Editing a nanobody against methylmalonyl-CoA epimerase

The starting design was a 124-residue nanobody, modelled against one side of methylmalonyl-CoA epimerase from Myxococcia, where a helix, a loop and a strand edge lie together.

Target sequence: MTVRAKGLDHVAIVVRDLEESIPLWRDALGLELTHVEEVPEQAVKTAIFGHGMGRVELICPTTQDSGVAKFLTSRGEGLHHVCIEVEDIESAMDSLRKAGAPLIDKEPRPGAGGARVAFVHPKGMRGVLTELRQGPPDPATPVSGGGRRRP

Starting nanobody: QVQLVESGGGLVQAGGSLTLSCVASGRNIRTKEIGWFRQAPGKEREFVAAIIWLVKLTNYADSVKGRFTISRDDAKNTVYLQMNSLKPEETAVYYCAAGKPSGRPSNLENYDYWGQGTQVTVSS

Modelled complex:
Amino acid sequence: MTVRAKGLDHVAIVVRDLEESIPLWRDALGLELTHVEEVPEQAVKTAIFGHGMGRVELICPTTQDSGVAKFLTSRGEGLHHVCIEVEDIESAMDSLRKAGAPLIDKEPRPGAGGARVAFVHPKGMRGVLTELRQGPPDPATPVSGGGRRRP
Amino acid sequence: QVQLVESGGGLVQAGGSLTLSCVASGRNIRTKEIGWFRQAPGKEREFVAAIIWLVKLTNYADSVKGRFTISRDDAKNTVYLQMNSLKPEETAVYYCAAGKPSGRPSNLENYDYWGQGTQVTVSS
């Protein structure tokens, strides 16, 4: 069985301070801020720009000991991960295990917006920290009117 | 699903100070932008200040910058508007509003929930 990703959900950028960073993306680049949330399971506050897939996410650590905080300390601000939306996160994780990709998370955990998420170790993705995301069901998902929402 | 209750209005002398409170309750209030607006008799409702709760990003109307401060208290689910150096033309009903964060916090259409308002009267 071939597991199918739905596509790139977002890229995430770690920042030191959302208050200072949001104006750059919103005002200088004109991206639409659509969501802010604290995600305790990832120890971050997040700001999301755009709708649907292909979004920009800013993440700011809420603790000093998390992986995001350690990234910020060692690498500074910058591109942190890519997130791939998948139809079935358990099936995607199993497929990656069979392909020999090490998972950081053994099971899905809560993410922003009611999604379920799991991280793949960069070693498994040629150096790219990859988040798998399965969003909550959308009862209004347009099947007949659905176009591609692609980069 | 969001309820907003303003308080703290009243009569104050020109040059005086007043603090308004907006108690917010409901689902996901911390993901909201909370704004203060005011409407004087015979005038349109105008933007005063806003805060995106979770990230404390603030915006002010030019007419109030340096005199008014918006803030929040997470424990009390309350947004405050501290108004200093009040002028008689700032006599109005002050409204608290909540909506999704946006690029234009002064745009009334971005706010889905409104309180009932609290009267501020600044005497000469």

Numbering runs sequentially along each chain, with no antibody scheme. In the nanobody's CDR2, Ile52 rested on the target's Val36, while Leu54 lay across target strand residues Val36, Glu37, Glu38 and Lys45. Binder Val55 met the target helix at Leu18, and binder Leu57 met it at Glu19 and Ile22. In CDR3, Pro101 sat against target Leu33 and Val36, and the backbone of Ser102 hydrogen-bonded to target Arg26.

Every structure and binding effect here came from computation, not experiment. Each mutant was compared with the template, meaning the best design up to that point. Edited residues are always the binder's, and the partners they touch are the target's.

The first mutant combined L54R and S102N. Leu54 had covered the strand patch around Val36, and Ser102 had made the backbone bond to Arg26. Together the edits were predicted to weaken binding, and the starting design stayed as the template. The mutant could not be placed reliably on the target, so there were no new contacts to inspect and no way to divide the blame.

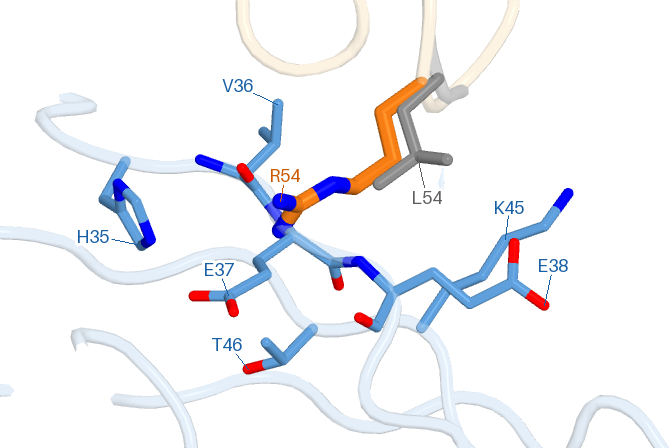
L54R, laid onto the earlier design's pose near target Val36, Glu37, Glu38 and Lys45, with the old side chain gray, the new one orange and target residues blue. Each close-up shows one of several predicted models, with close polar atoms joined by dashes; the text counts only contacts that most of the models share.

Next, S102N was paired with G103N in CDR3. Ser102 had its bond to Arg26, which Gly103 only grazed. Predicted affinity was far higher, and this mutant became the template. Asn103 lay against Arg26 and Glu32 and hydrogen-bonded to the backbone of target Leu31 and Leu33, whereas Asn102 just brushed Arg26 and Leu33. Binder Val55 also picked up Ile22. An asparagine amide can both donate and accept hydrogen bonds, which suits exposed loop backbone. The contacts point to Asn103 as the main contributor, though it was never tested alone.

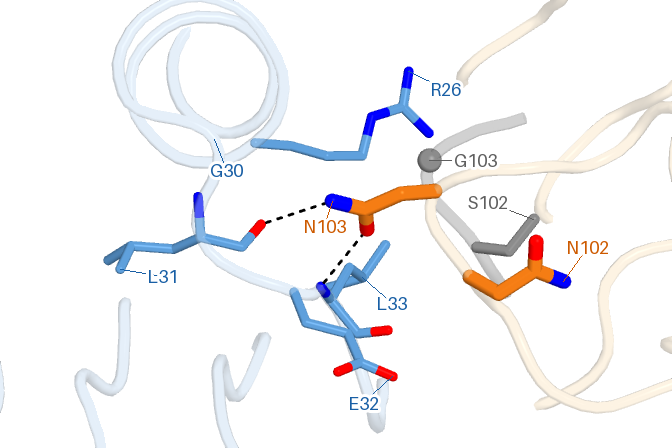
G103N and S102N beside target Arg26, Leu31, Glu32 and Leu33.

L54D and P101Y changed two nonpolar residues, Leu54 on the strand patch and Pro101 against Leu33 and Val36. The pair greatly destabilized the modelled complex and was dropped. No dependable binding mode emerged. Aspartate would bring negative charge close to Glu37 and Glu38, and tyrosine may be too large for the proline's space, so either could have been responsible.

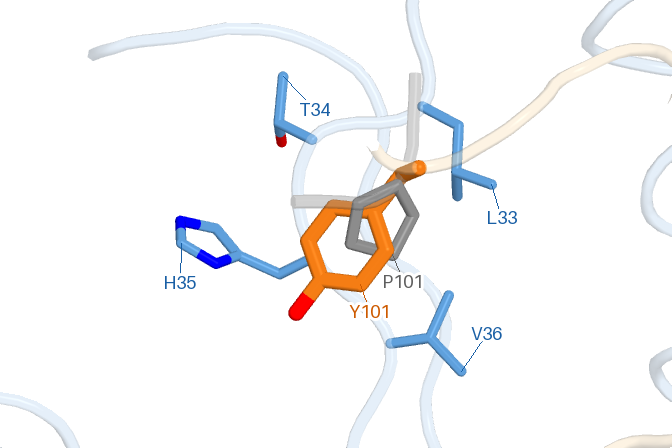
P101Y with target Leu33, Thr34, His35 and Val36.

Another mutant carried L57F and P101I. In the template, Leu57 touched Ile22 on the helix, and Pro101 still met Leu33 and Val36. Following these edits, the complex was predicted to be much less stable, and neither was kept. The model settled on no clear placement. Both replacements were hydrophobic but larger, so I suspect shape was the trouble, without being able to say at which site.

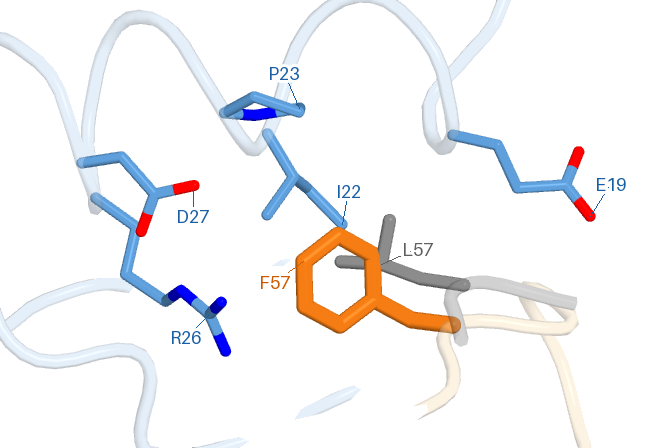
L57F by target helix residues Glu19, Ile22, Pro23 and Arg26.

In CDR1, T31S came with K32Y. Thr31 had leaned on Val36, and Lys32 had no lasting contact with the target. The consequence was a predicted gain in complex formation, and both edits entered the template. Ser31 hydrogen-bonded to the backbone of Val36, while Tyr32 remained without a regular partner. Losing threonine's methyl group may have let the hydroxyl approach the strand edge, although an indirect contribution from Tyr32 cannot be excluded.

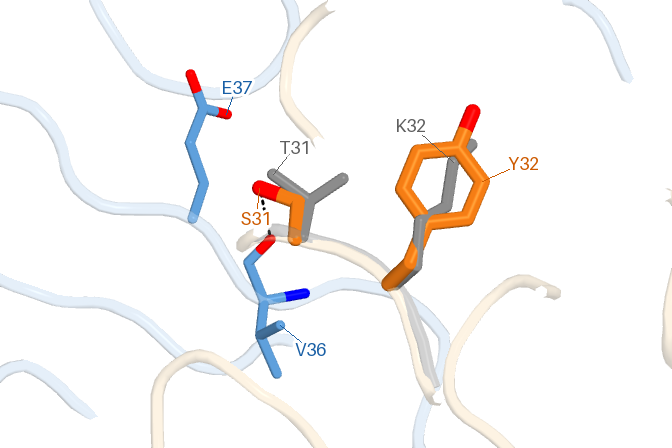
T31S and K32Y near target Val36 and Glu37.

I52N and L57F were then tried together in CDR2. Ile52 had been seated on Val36, and Leu57 by now touched both Ile22 and Pro23. These edits sharply weakened predicted binding, so the template stood. The mutant's position on the target was uncertain. Asparagine is a poor match for a valine side chain, and phenylalanine might crowd the helix. L57F had now appeared in two heavy losses, but always alongside another plausible cause.

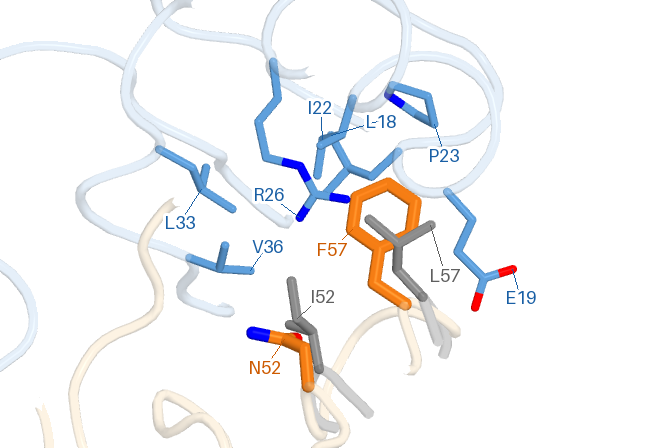
L57F and I52N with target Leu18, Ile22, Pro23, Leu33 and Val36.

L54A on its own trimmed the leucine that spanned Val36, Glu37, Glu38 and Lys45. Computed affinity was far lower than the template's, and the edit was discarded. Ala54 still touched Glu37 and made a backbone hydrogen bond to Lys45, but no longer reached Val36 or Glu38. Binder Ser31 lost its bond to Val36, and binder Arg72 ended up near the similarly charged Lys45. Leucine's bulk probably covered the patch and helped hold the neighboring loops in register. Glutamate and lysine have nonpolar stems, so a leucine can sit comfortably among them.

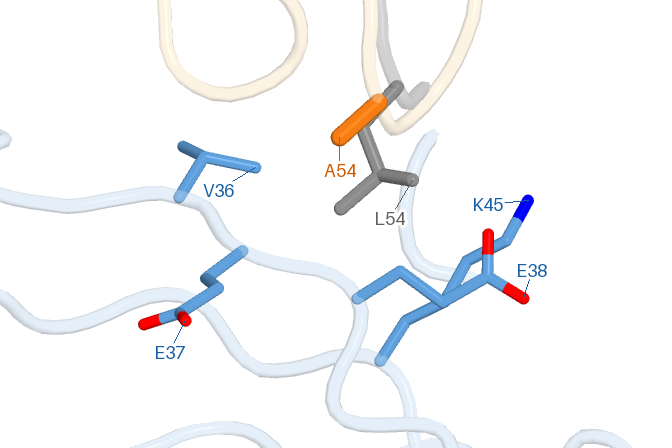
L54A facing target Val36, Glu37, Glu38 and Lys45.

P101V replaced the CDR3 proline that contacted Leu33 and Val36. It stabilized the predicted complex and was carried into the template. Val101 kept those partners and added Thr34 and His35, and binder Leu57 regained Glu19. A compact branched side chain seems to fit along this strand better than the proline ring did. Tyrosine and isoleucine had appeared here in losing mutants, but only with other edits, so the size limit remained unknown.

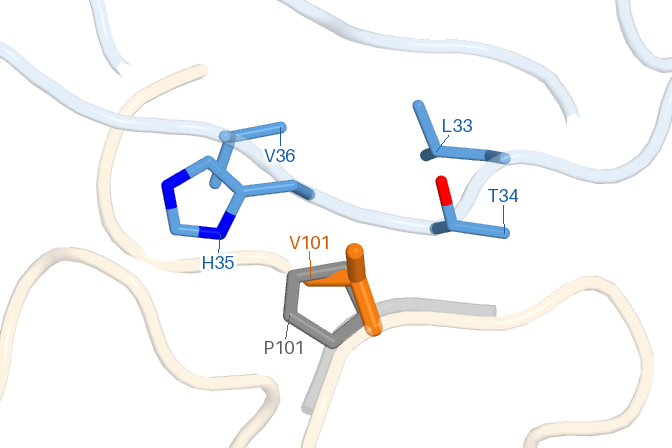
P101V along target Leu33, Thr34, His35 and Val36.

L54N put a polar side chain of roughly similar size in place of the leucine on the strand patch. After this edit the modelled complex was far less stable, and the template kept Leu54. Asn54 made a backbone hydrogen bond to Lys45 but none of the leucine's packing contacts, and binder Leu57 slipped off Glu19. Taken with alanine, this suggested that the site needs nonpolar surface as well as size.

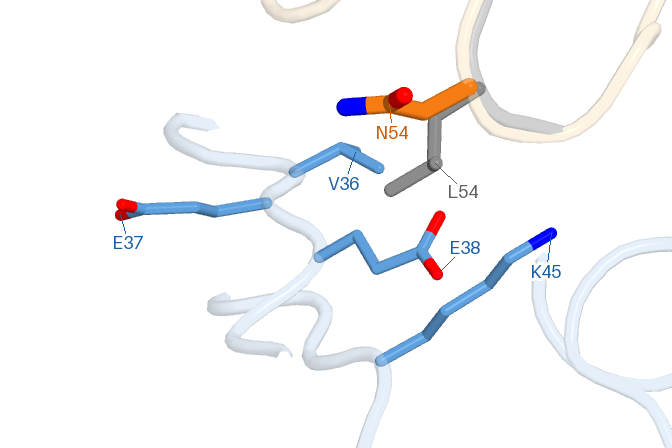
L54N beside target Val36, Glu37, Glu38 and Lys45.

K100R and L108S altered two CDR3 residues, neither of which had a consistent target contact. They made essentially no difference to predicted complex formation and were not adopted. Arg100 and Ser108 found no stable partners either, which is the likely reason that so little changed.

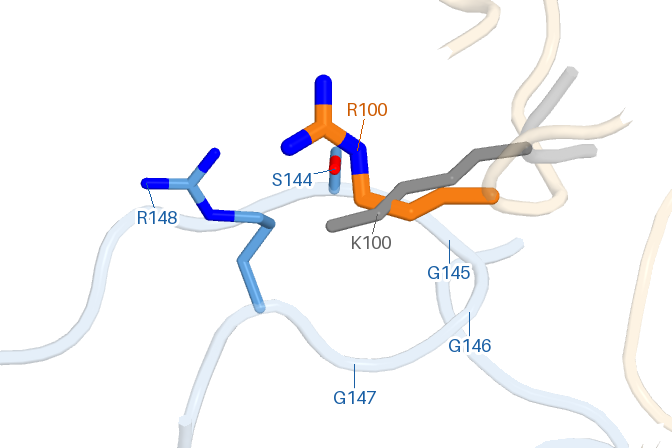
K100R with the target stretch from Ser144 to Arg148.

S31G was combined with N102D. Ser31 had supplied the bond to the Val36 backbone, and Asn102 had lightly touched Arg26 and Leu33. The pair was predicted to weaken binding severely and was rejected. Gly31, lacking a hydroxyl, only skimmed Val36, and Asp102 placed its negative charge near Glu32. Both the missing bond and the repulsion could have contributed, and this mutant could not separate them.

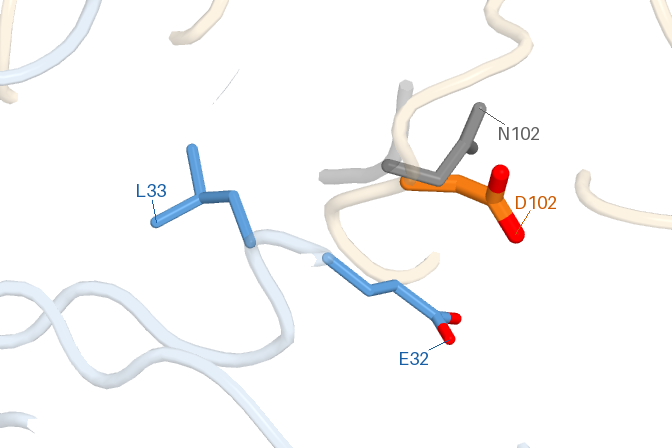
N102D next to target Glu32 and Leu33.

N102K alone put a positive charge where Asn102 had been brushing Arg26 and Leu33. Predicted affinity was lower, so asparagine stayed. Lys102 kept only a faint contact with Leu33 and formed no salt bridge to Glu32. Binder Val101 lost Thr34 and His35, and binder Leu57 lost Pro23. The long side chain may have disturbed how the loop sat, perhaps because target Arg26 was nearby. A small neutral residue looked safer here than either charge.

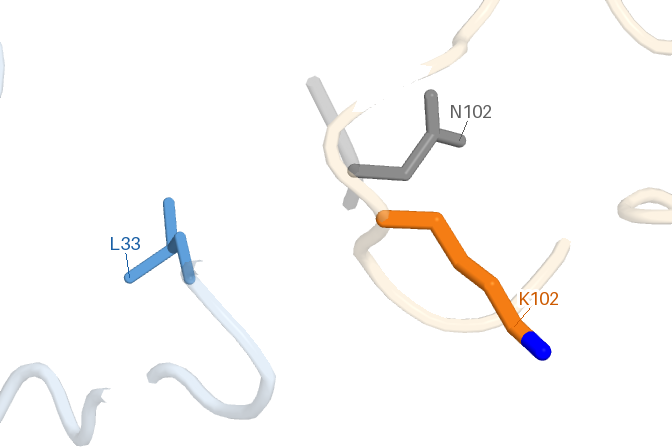
N102K near target Leu33.

S31Y and L54S changed two residues that met Val36, Ser31 through its hydrogen bond and Leu54 as part of its wider patch. The computed outcome was a strongly destabilized complex, and the template was unchanged. No trustworthy pose was found. Serine at 54 shares the shortcomings inferred for alanine and asparagine, and tyrosine could hardly put its hydroxyl where Ser31 did, but neither edit was isolated.

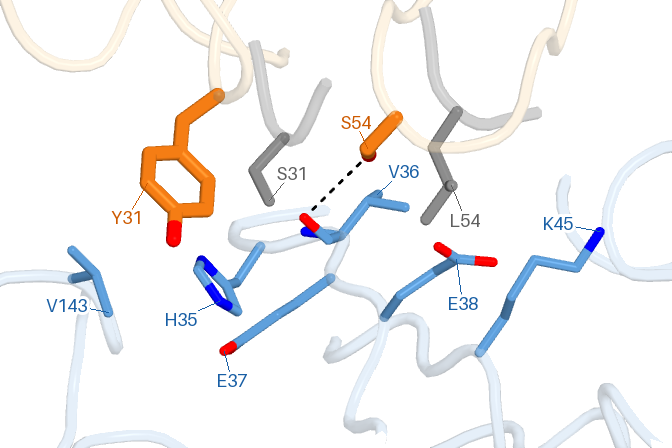
L54S and S31Y with target His35, Val36, Glu37, Glu38 and Lys45.

R30M was tried with L54K. Arg30 in CDR1 had made only glancing contact with Val36, and Leu54 lay on its usual patch. Following these edits, the complex was expected to be much less stable, and both were left behind. The model could not locate the binder with any certainty. Lysine might seem a natural partner for Glu37 and Glu38, but it would also approach Lys45 and give up leucine's branched nonpolar tip. The part played by R30M was unresolved.

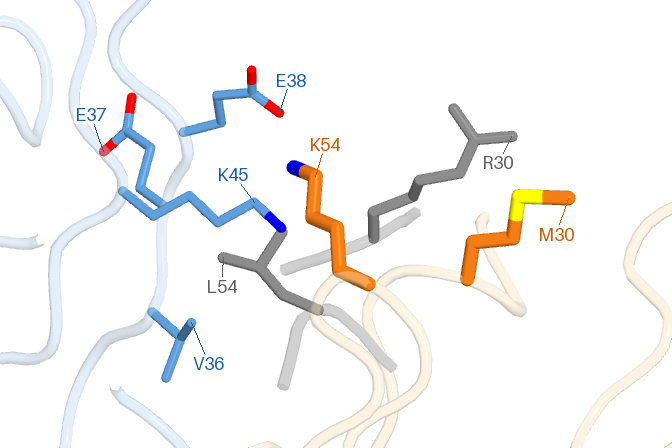
L54K and R30M near target Val36, Glu37, Glu38 and Lys45.

K100R was also tested alone, at a position where lysine had no regular partner. It brought neither a clear gain nor a clear loss in predicted complex formation, and the template kept Lys100. The pose shifted, yet Arg100 still made no lasting contact. The contacts did not explain that movement.

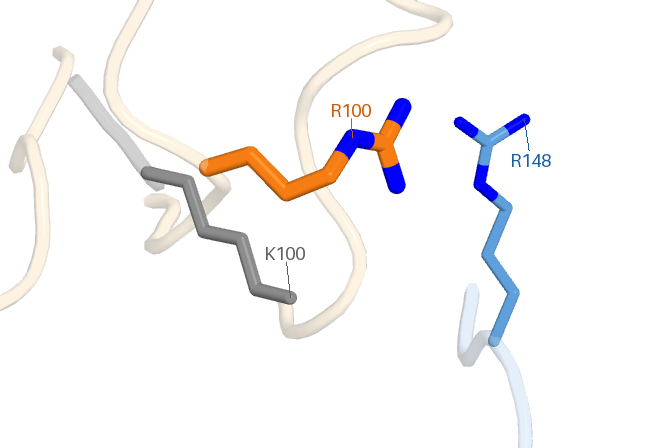
K100R with target Arg148.

R30D and N59F replaced Arg30, at the fringe of Val36, and Asn59, a CDR2 residue with no persistent contact. The edits weakened predicted binding and were not kept. Phe59 did reach Arg26, but Asp30 brought its negative charge toward Glu38, and binder Leu57 lost Pro23. Repulsion and the lost helix contact may have outweighed whatever the aromatic ring offered, though the edits were not tested separately.

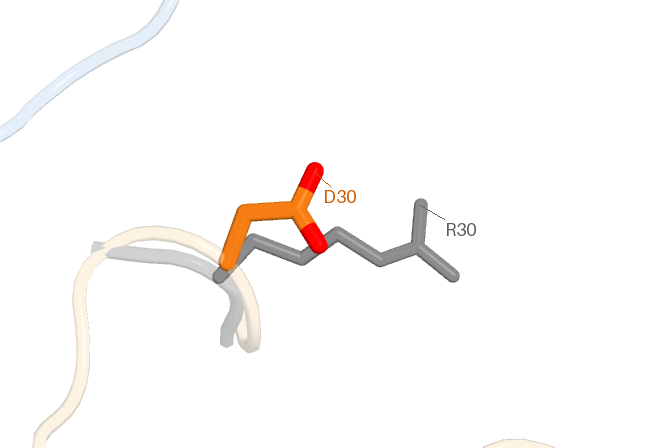
R30D, with no target residue close enough to be drawn.

L54R was made as a single edit, replacing the leucine across Val36, Glu37, Glu38 and Lys45. Modelled affinity was far below the template's, and leucine was retained. The mutant had no well-defined placement. Since nothing else changed, the loss belonged to arginine, and the nearby glutamates evidently did not compensate. As with the other replacements here, the likely cost was leucine's close nonpolar fit.

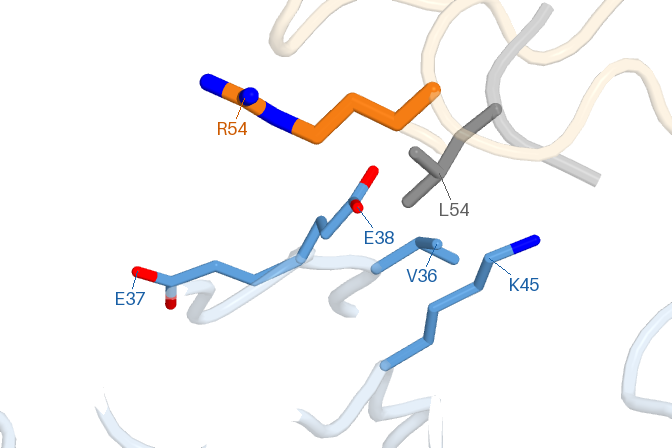
L54R against target Val36, Glu37, Glu38 and Lys45.

The best design overall was the template reached with P101V, carrying T31S, K32Y, P101V, S102N and G103N. It was predicted to bind far better than the start, with moderate confidence in the modelled interface.

Final nanobody: QVQLVESGGGLVQAGGSLTLSCVASGRNIRSYEIGWFRQAPGKEREFVAAIIWLVKLTNYADSVKGRFTISRDDAKNTVYLQMNSLKPEETAVYYCAAGKVNNRPSNLENYDYWGQGTQVTVSS

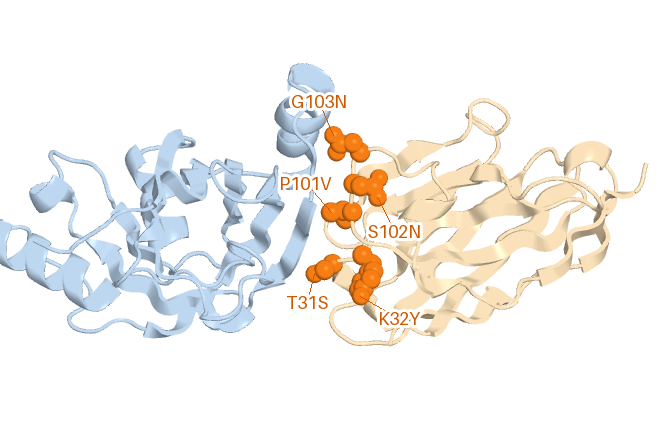
The whole final complex, with the target pale blue, the binder pale orange and side chains that differ from the start as orange spheres.

For this target, the predictions favor nonpolar cover around Val36 and along the helix, flanked by neutral hydrogen bonds to the target's backbone. The best-supported choices are binder Leu54 across the Val36, Glu37, Glu38 and Lys45 patch, and binder Val101 along Leu33 to Val36. The models also keep binder Ile52 on Val36, with Val55 and Leu57 against the helix around Ile22, although none of these was changed alone. On the polar side, they favor a small hydroxyl at binder position 31 for the Val36 backbone, an asparagine at 103 for the Leu31 and Leu33 backbone, and a small neutral residue at 102.

The predictions argue most firmly against making position 54 smaller, polar or charged, and also against lysine at 102. More tentatively, since the evidence came from paired edits, they disfavor acidic residues near target Glu32 or Glu38, a polar residue at 52, and aromatic rings at 31, 57 or 101. The edits at binder positions 100 and 108, which had no steady hold on the target, offered no predicted benefit.